# Side-chain swaps in a minibinder against a PepSY domain-containing protein

The target is a PepSY domain-containing protein from Roseobacteraceae.

Target sequence: MSKLLLSTAAVLMLAAPAFAEDMKCNVPDQTTWMSQEDLTTMYVEQGYEVKNIKIDEGCYEIYGIDANGERVEIYVDPVTGIPVDAMSEESSDS

Starting binder: SEELSEEEIEEEKEEINKRIEEVLELIEEIEKHQPQSKRTEKLFSLIRSVVRHIKERIEENPSEQAFQQANAALRKHMAILRRIKRRQ

Predicted structure:
Amino acid sequence: MSKLLLSTAAVLMLAAPAFAEDMKCNVPDQTTWMSQEDLTTMYVEQGYEVKNIKIDEGCYEIYGIDANGERVEIYVDPVTGIPVDAMSEESSDS
Amino acid sequence: SEELSEEEIEEEKEEINKRIEEVLELIEEIEKHQPQSKRTEKLFSLIRSVVRHIKERIEENPSEQAFQQANAALRKHMAILRRIKRRQ
């Protein structure tokens, strides 16, 4: 049961290769950001239940329930309102 | 503040509305060309929602900040849509 499950988490503390350039969103001027109220309205229209919105990695991060009833955490470009992974569509053809 | 004249406001609103129509027309063009994946349909639905809210925002509060946000968003939306069209 507990034999092969262990302890791969400790390895990452030695490698800190990334700095600010690895932020998910690079839109520092928050005066151009969509309001959290508008973002909530748009995602509710798409069938989400929005439980909370935080700011993380230069993005909005939506915590909620999707249209299928599954818990989701979505990083969203705060200027466009679009999920960060959807903005890099070139890797989503599969 | 008083840095935007009424004429400049109307010109910028016209430009933003034109860009919104270009976004919507490009979505329709892509959809007309072929069926889209569920993920892509979801992206188009979201972009349509965003541009509708942009239109409402610039009508309600026509400010430099609203225009800057609108233009930044629409430029990125167009870039995404053009990339999708090229891959088809």
């Amino acid at each position: 049961m507990s034999k092969l499950l262990l302890s791969t988490a400790a390895v990452l503390m030695l490698a800190a290769p990334a700095f600010a350039e690895d932020m998910k969103c690079n839109v520092p001027d928050q005066t151009t950001w969509m309001s959290q109220e508008d973002l909530t309205t748009m995602y509710v229209e798409q069938g989400y239940e929005v439980k909370n919105i935080k700011i993380d990695e230069g993005c909005y991060e939506i915590y909620g329930i999707d249209a299928n009833g599954e818990r989701v955490e979505i990083y969203v470009d705060p200027v466009t309102g679009i999920p960060v992974d959807a903005m890099s569509e070139e890797s989503s053809d599969s | 503040s008083e840095e935007l004249s009424e004429e400049e406001i109307e010109e910028e609103k016209e430009e933003i509305n034109k860009r919104i129509e270009e976004v919507l027309e490009l979505i329709e063009e892509i959809e007309k060309h072929q069926p889209q994946s569920k993920r892509t349909e979801k992206l188009f639905s979201l972009i349509r929602s965003v541009v509708r809210h942009i239109k409402e925002r610039i009508e309600e509060n026509p400010s430099e900040q609203a225009f800057q946000q609108a233009n930044a968003a629409l430029r990125k939306h167009m870039a995404i849509l053009r990339r999708i069209k090229r891959r088809q």

All structures and binding changes here come from a computer model's assessment of each mutant, not from measurement.

## Glutamine 65 to asparagine

Judged against the starting binder, the glutamine 65 to asparagine mutant's predicted hold on the target is neither firmer nor looser. Both amides, on the binder's third helix, only graze target Thr31, so there seems little to lose by shortening. The starting binder remains the working design.

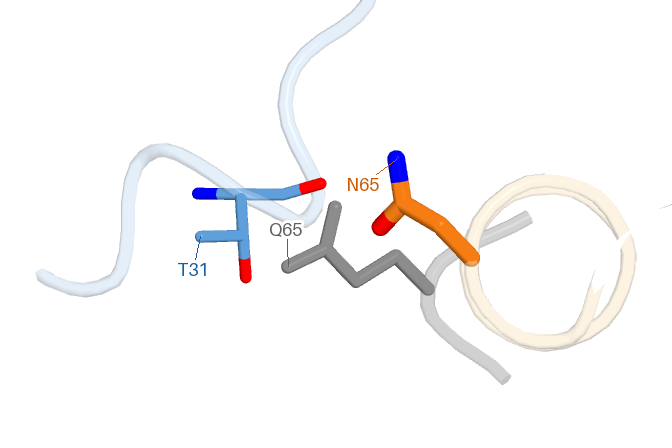
Glutamine 65 to asparagine beside target Thr31, with the old side chain gray, the new one orange and the target blue. Here and below, any dashes link polar atoms that lie close in one sampled model; a bond that most other predictions lack is treated as absent in the text.

## Arginine 57 to glutamate, glutamine 69 to valine

The mutant with arginine 57 to glutamate and glutamine 69 to valine is predicted to perform worse than the working design. On the binder's second helix, a salt bridge to target Asp38 gives way to two neighbouring negative charges. Val69 keeps the contact with target Thr32. Repulsion is a plausible cause, though neither swap is isolated. Both are dropped.

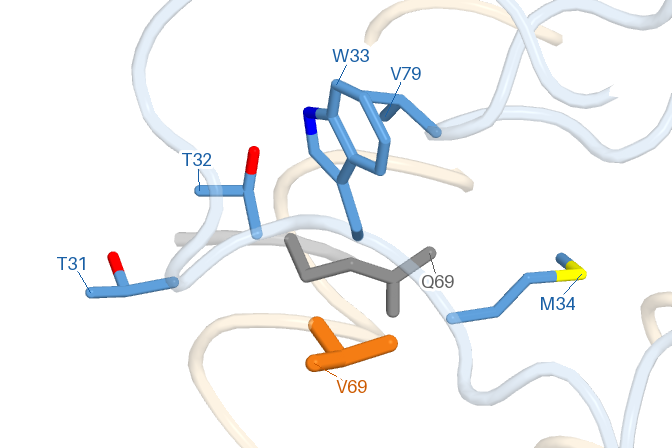
Glutamine 69 to valine, with target Thr31, Thr32, Trp33, Met34 and Val79.

## Isoleucine 47 to tyrosine, alanine 73 to serine

Benchmarked against the working design, isoleucine 47 to tyrosine with alanine 73 to serine ranks lower for predicted binding. The two positions still meet target Ile82 and Val79 respectively, while binder His77 loses its hydrogen bond to the target's Thr80 backbone. Larger, more polar side chains may suit these hydrophobic partners poorly. Neither is kept.

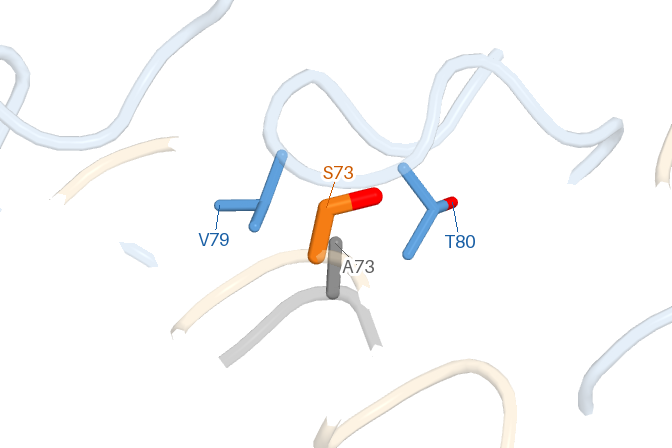
Alanine 73 to serine, beside target Val79 and Thr80.

## Alanine 73 to isoleucine, arginine 83 to leucine

The binder bearing alanine 73 to isoleucine and arginine 83 to leucine is expected to engage the target far less tightly than the working design does. Ile73 still touches target Val79, but the binder's His77 hydrogen bond again disappears. Position 83 goes from skimming target Met87 to skimming Glu90. Crowding at 73 is one possible reading, and both swaps are dropped.

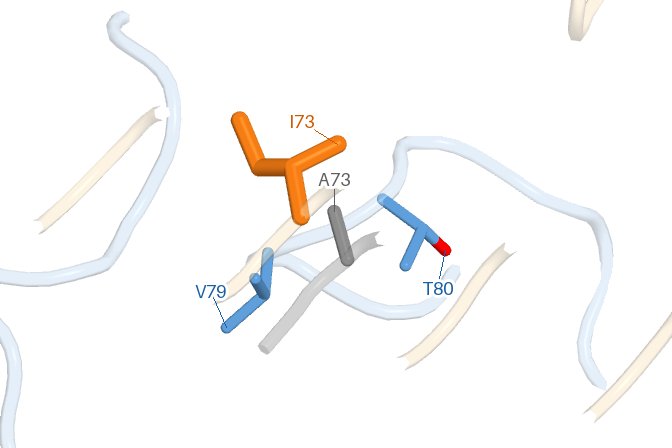
Alanine 73 to isoleucine, beside target Val79 and Thr80.

## Serine 45 to aspartate, arginine 87 to serine

With serine 45 to aspartate and arginine 87 to serine, predicted affinity stays about where it was. Position 45 gives up its hydrogen bonding to target Gln46, and position 87 lets go of the target's Glu90 backbone. These polar links appear dispensable. The working design is unchanged.

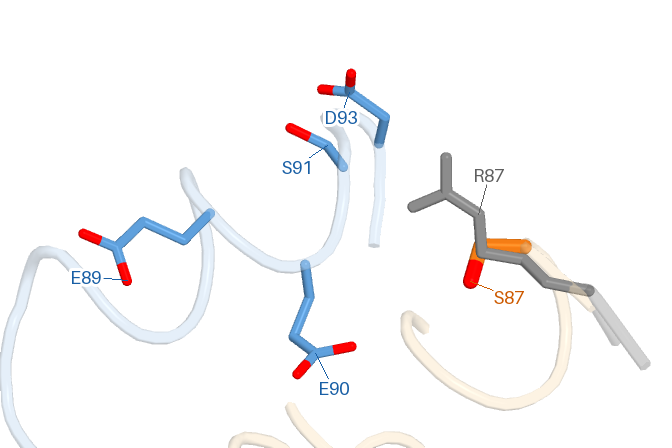
Arginine 87 to serine, with target Glu89, Glu90, Ser91 and Asp93.

## Alanine 73 to leucine, isoleucine 80 to methionine

Following alanine 73 to leucine and isoleucine 80 to methionine, the binder is predicted to bind less tightly than the working design. Position 73 shifts from target Val79 to Thr80, and position 80 from target Met87 to Ile82. Both stay hydrophobic, suggesting a problem of shape along the third helix. Neither swap is kept.

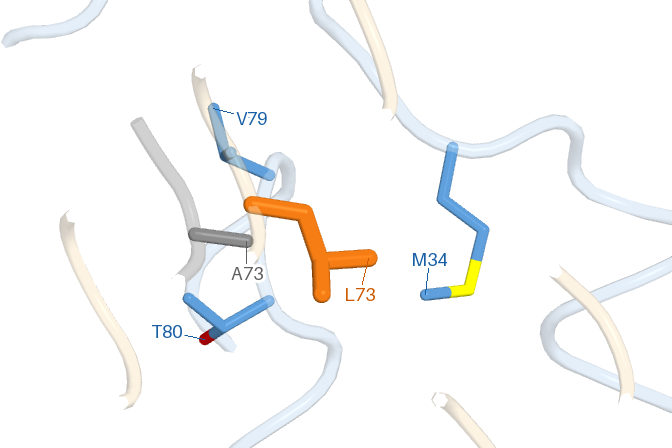
Alanine 73 to leucine, with target Met34, Val79 and Thr80.

## Alanine 73 to tyrosine

Judged against the working design, the alanine 73 to tyrosine mutant's modelled hold is far looser. Alanine's methyl group rests against target Val79, whereas the tyrosine cannot be placed reliably, leaving its contacts unknown. This lone swap ties the loss to position 73, which probably has room only for a very small side chain. Alanine stays.

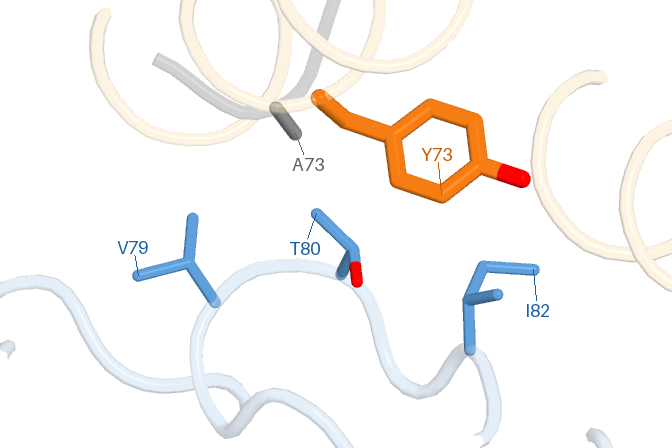
Alanine 73 to tyrosine, with target Val79, Thr80 and Ile82.

## Serine 45 to threonine, arginine 87 to lysine

The form with serine 45 to threonine and arginine 87 to lysine is predicted to perform roughly on a par with the working design. Thr45 merely brushes target Gln46, where serine made hydrogen bonds. Lys87 trades the bond to the target's Glu90 backbone for a salt bridge with its Glu89. Both positions again look tolerant, and neither swap is adopted.

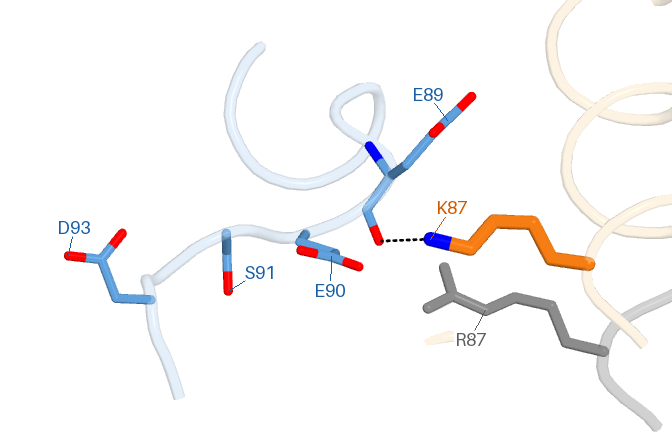
Arginine 87 to lysine, with target Glu89, Glu90, Ser91 and Asp93.

## Arginine 39 to lysine, isoleucine 84 to valine

Benchmarked against the working design, arginine 39 to lysine with isoleucine 84 to valine ranks higher for computed binding. On the second helix, Arg39 lies against target Ser92, whereas Lys39 hydrogen-bonds to the target's Asp85 backbone. Binder His53 also gains contact with target Glu45. Position 84 has no lasting contact in either form, so lysine is the likelier contributor, though it is not tested alone. Both swaps enter the working design.

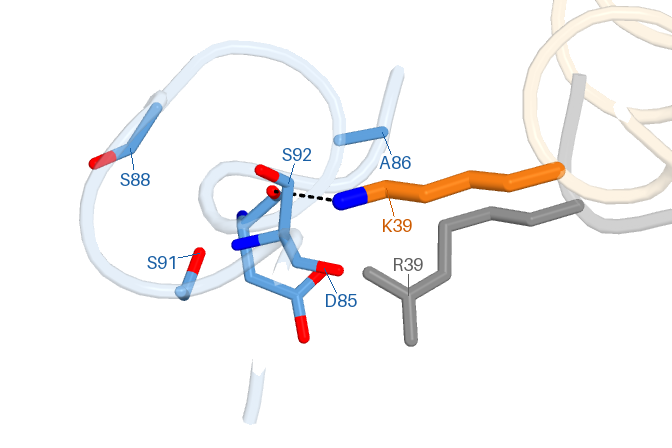
Arginine 39 to lysine, with target Asp85, Ala86, Ser88, Ser91 and Ser92.

## Lysine 76 to tyrosine, arginine 83 to leucine

The binder bearing lysine 76 to tyrosine and arginine 83 to leucine is modelled as engaging the target far less tightly than the working design. Lys76 pairs with target Asp77 while lying along target Val79 and Thr80; the uncharged tyrosine retains only Thr80. Leu83 gains contact with target Met87. The lost salt bridge may explain the drop, but Leu83 is now common to two large losses and may share the blame. Both are dropped.

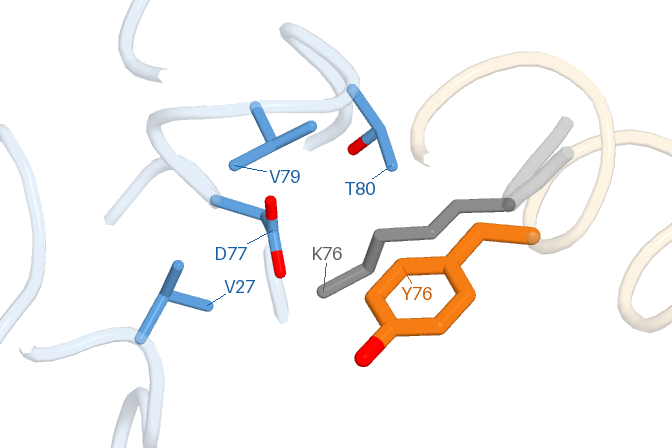
Lysine 76 to tyrosine, with target Val27, Asp77, Val79 and Thr80.

## Arginine 52 to proline, glutamine 69 to arginine

With arginine 52 to proline and glutamine 69 to arginine, computed affinity falls below that of the working design. Pro52 loses the salt bridge to target Glu45, and binder Ser49 and His53 lose touch with that glutamate too, perhaps because proline distorts the second helix. Arg69 keeps glutamine's hydrogen bond to the target backbone at Thr31 but not at Trp33. Either swap could contribute, and neither is kept.

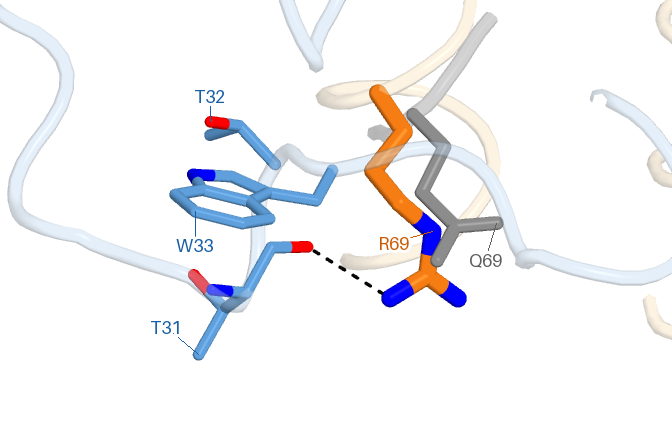
Glutamine 69 to arginine, with target Thr31, Thr32 and Trp33.

## Arginine 57 to lysine

Following arginine 57 to lysine, the mutant is expected to bind about as tightly as the working design. Lysine preserves the positive charge and the salt bridge with target Asp38, so arginine's particular shape seems unnecessary here. The working design retains Arg57.

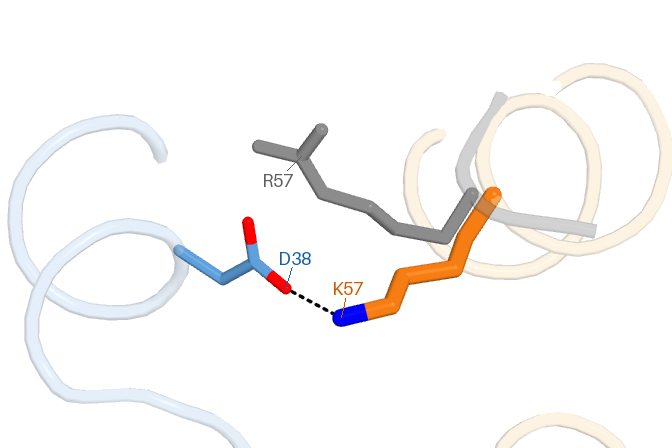
Arginine 57 to lysine, beside target Asp38.

## Leucine 43 to threonine, histidine 77 to valine

Judged against the working design, the mutant with leucine 43 to threonine and histidine 77 to valine has a firmer predicted hold. Leu43's contact with target Ile82 fades to a light touch, and Val77 gives up histidine's packing and hydrogen bond at target Thr80. Meanwhile binder Ile80 gains packing against target Ile82, and binder Lys76 against target Asp77. The smaller side chains may let these neighbours settle closer, though their separate effects are unknown. Both are carried forward.

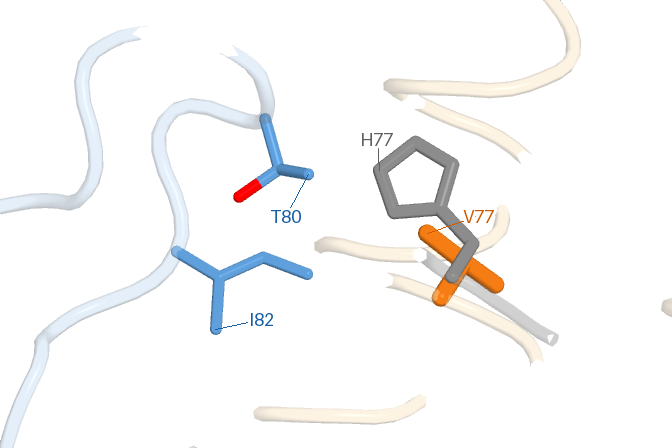
Histidine 77 to valine, beside target Thr80 and Ile82.

## Alanine 72 to proline

The alanine 72 to proline form is predicted to perform about level with the working design. Pro72 keeps the contact with target Thr32 and adds one with target Val79. Any gain in packing may be offset by proline's cost within a helix. Alanine stays.

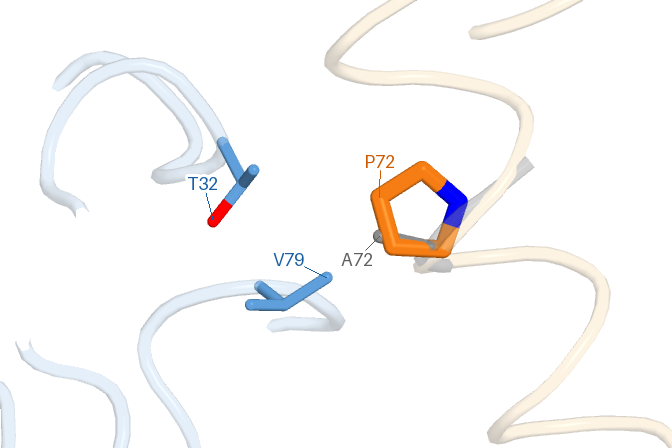
Alanine 72 to proline, beside target Thr32 and Val79.

## Arginine 57 to asparagine, glutamine 65 to proline

Set beside the working design, arginine 57 to asparagine with glutamine 65 to proline ranks about equally for predicted binding. Arg57 only skims target Asp38 in this background, and neutral Asn57 has no lasting partner. Pro65 grazes target Thr31 as glutamine does. Neither position seems to carry much load, and the swaps are set aside.

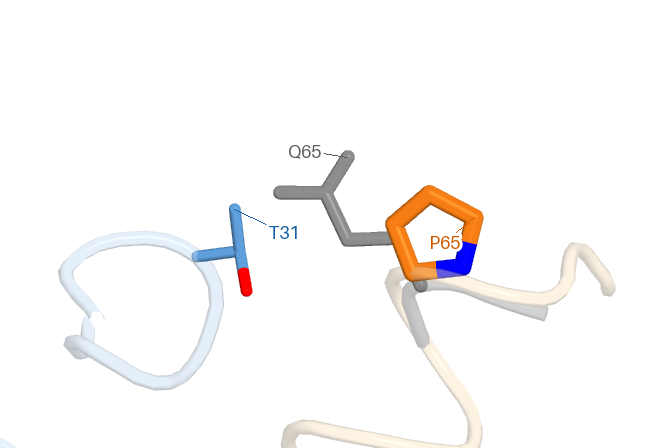
Glutamine 65 to proline, beside target Thr31.

## Arginine 52 to histidine, lysine 76 to glutamine

The binder bearing arginine 52 to histidine and lysine 76 to glutamine is predicted to engage the target less tightly than the working design does. His52 loses the salt bridge to target Glu45. Gln76 loses the one to target Asp77 and touches only target Thr80. Positive charge probably matters at one or both sites, and neither swap is kept.

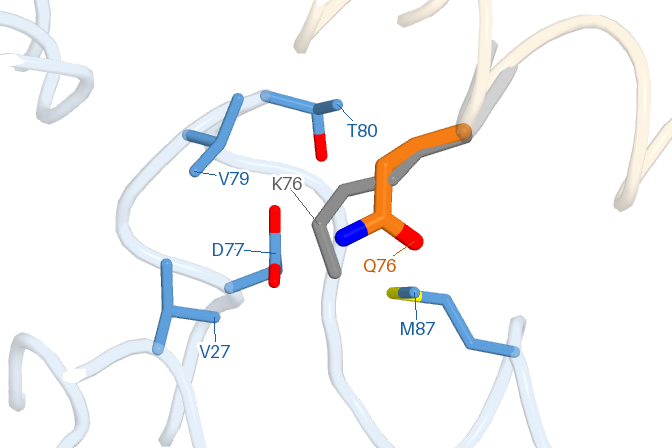
Lysine 76 to glutamine, with target Val27, Asp77, Val79, Thr80 and Met87.

## Valine 50 to leucine

With valine 50 to leucine, predicted affinity rises above that of the working design. From the second helix, Leu50 keeps valine's contact with target Met42 and also reaches target Thr80. Elsewhere, binder Lys39 meets target Ala86, and binder Arg83 meets target Met87. The longer hydrophobic side chain probably fills space that valine leaves open. The swap is kept.

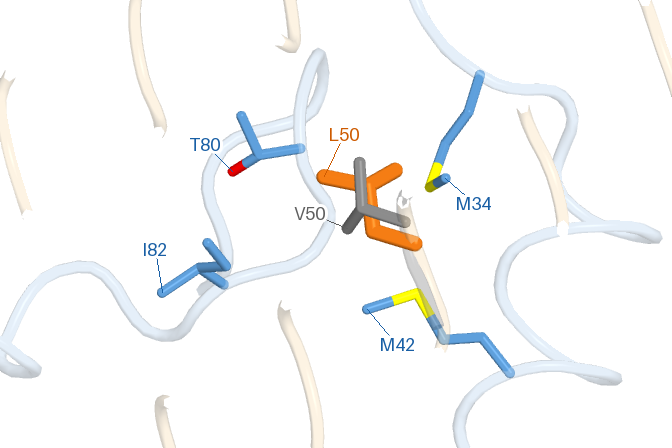
Valine 50 to leucine, with target Met34, Met42, Thr80 and Ile82.

## The resulting design and what the target wants

The best design overall combines arginine 39 to lysine, leucine 43 to threonine, valine 50 to leucine, histidine 77 to valine and isoleucine 84 to valine. Its predicted binding is far better than the starting binder's, and its interface is modelled with confidence.

Final binder: SEELSEEEIEEEKEEINKRIEEVLELIEEIEKHQPQSKKTEKTFSLIRSLVRHIKERIEENPSEQAFQQANAALRKVMAILRRVKRRQ

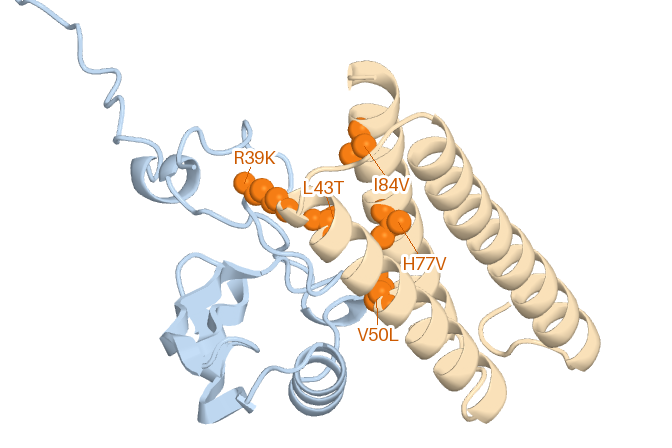
The whole final complex, with the target pale blue, the binder pale orange and the side chains that differ from the start as orange spheres.

The predictions favor a closely fitted hydrophobic centre on the binder's second and third helices. Binder Leu46, Ile47, Leu50 and Ile80 cover target Met42, Tyr43, Thr80, Ile82 and Met87. Size preferences are local: leucine beats valine at 50, while the smaller Thr43 and Val77 help as a pair. At 73, alanine is favored over every mutant carrying something larger, although only tyrosine is tested alone.

Around this centre, the predictions favor long, positive side chains at binder positions 52 and 76, facing target Glu45 and Asp77, and glutamine at 69 to bond with the target backbone. They also favor Lys39, introduced together with Val84. All of this evidence comes from paired swaps. Binder positions 45, 65, 72 and 87 tolerate the replacements tried, and 57 accepts lysine or asparagine.

The predictions argue against bulk at 73, a negative charge facing target Asp38, proline at 52, and giving up the salt bridges at 52 and 76. Leucine at 83 also warrants caution, since it appears only in mutants predicted to bind far worse.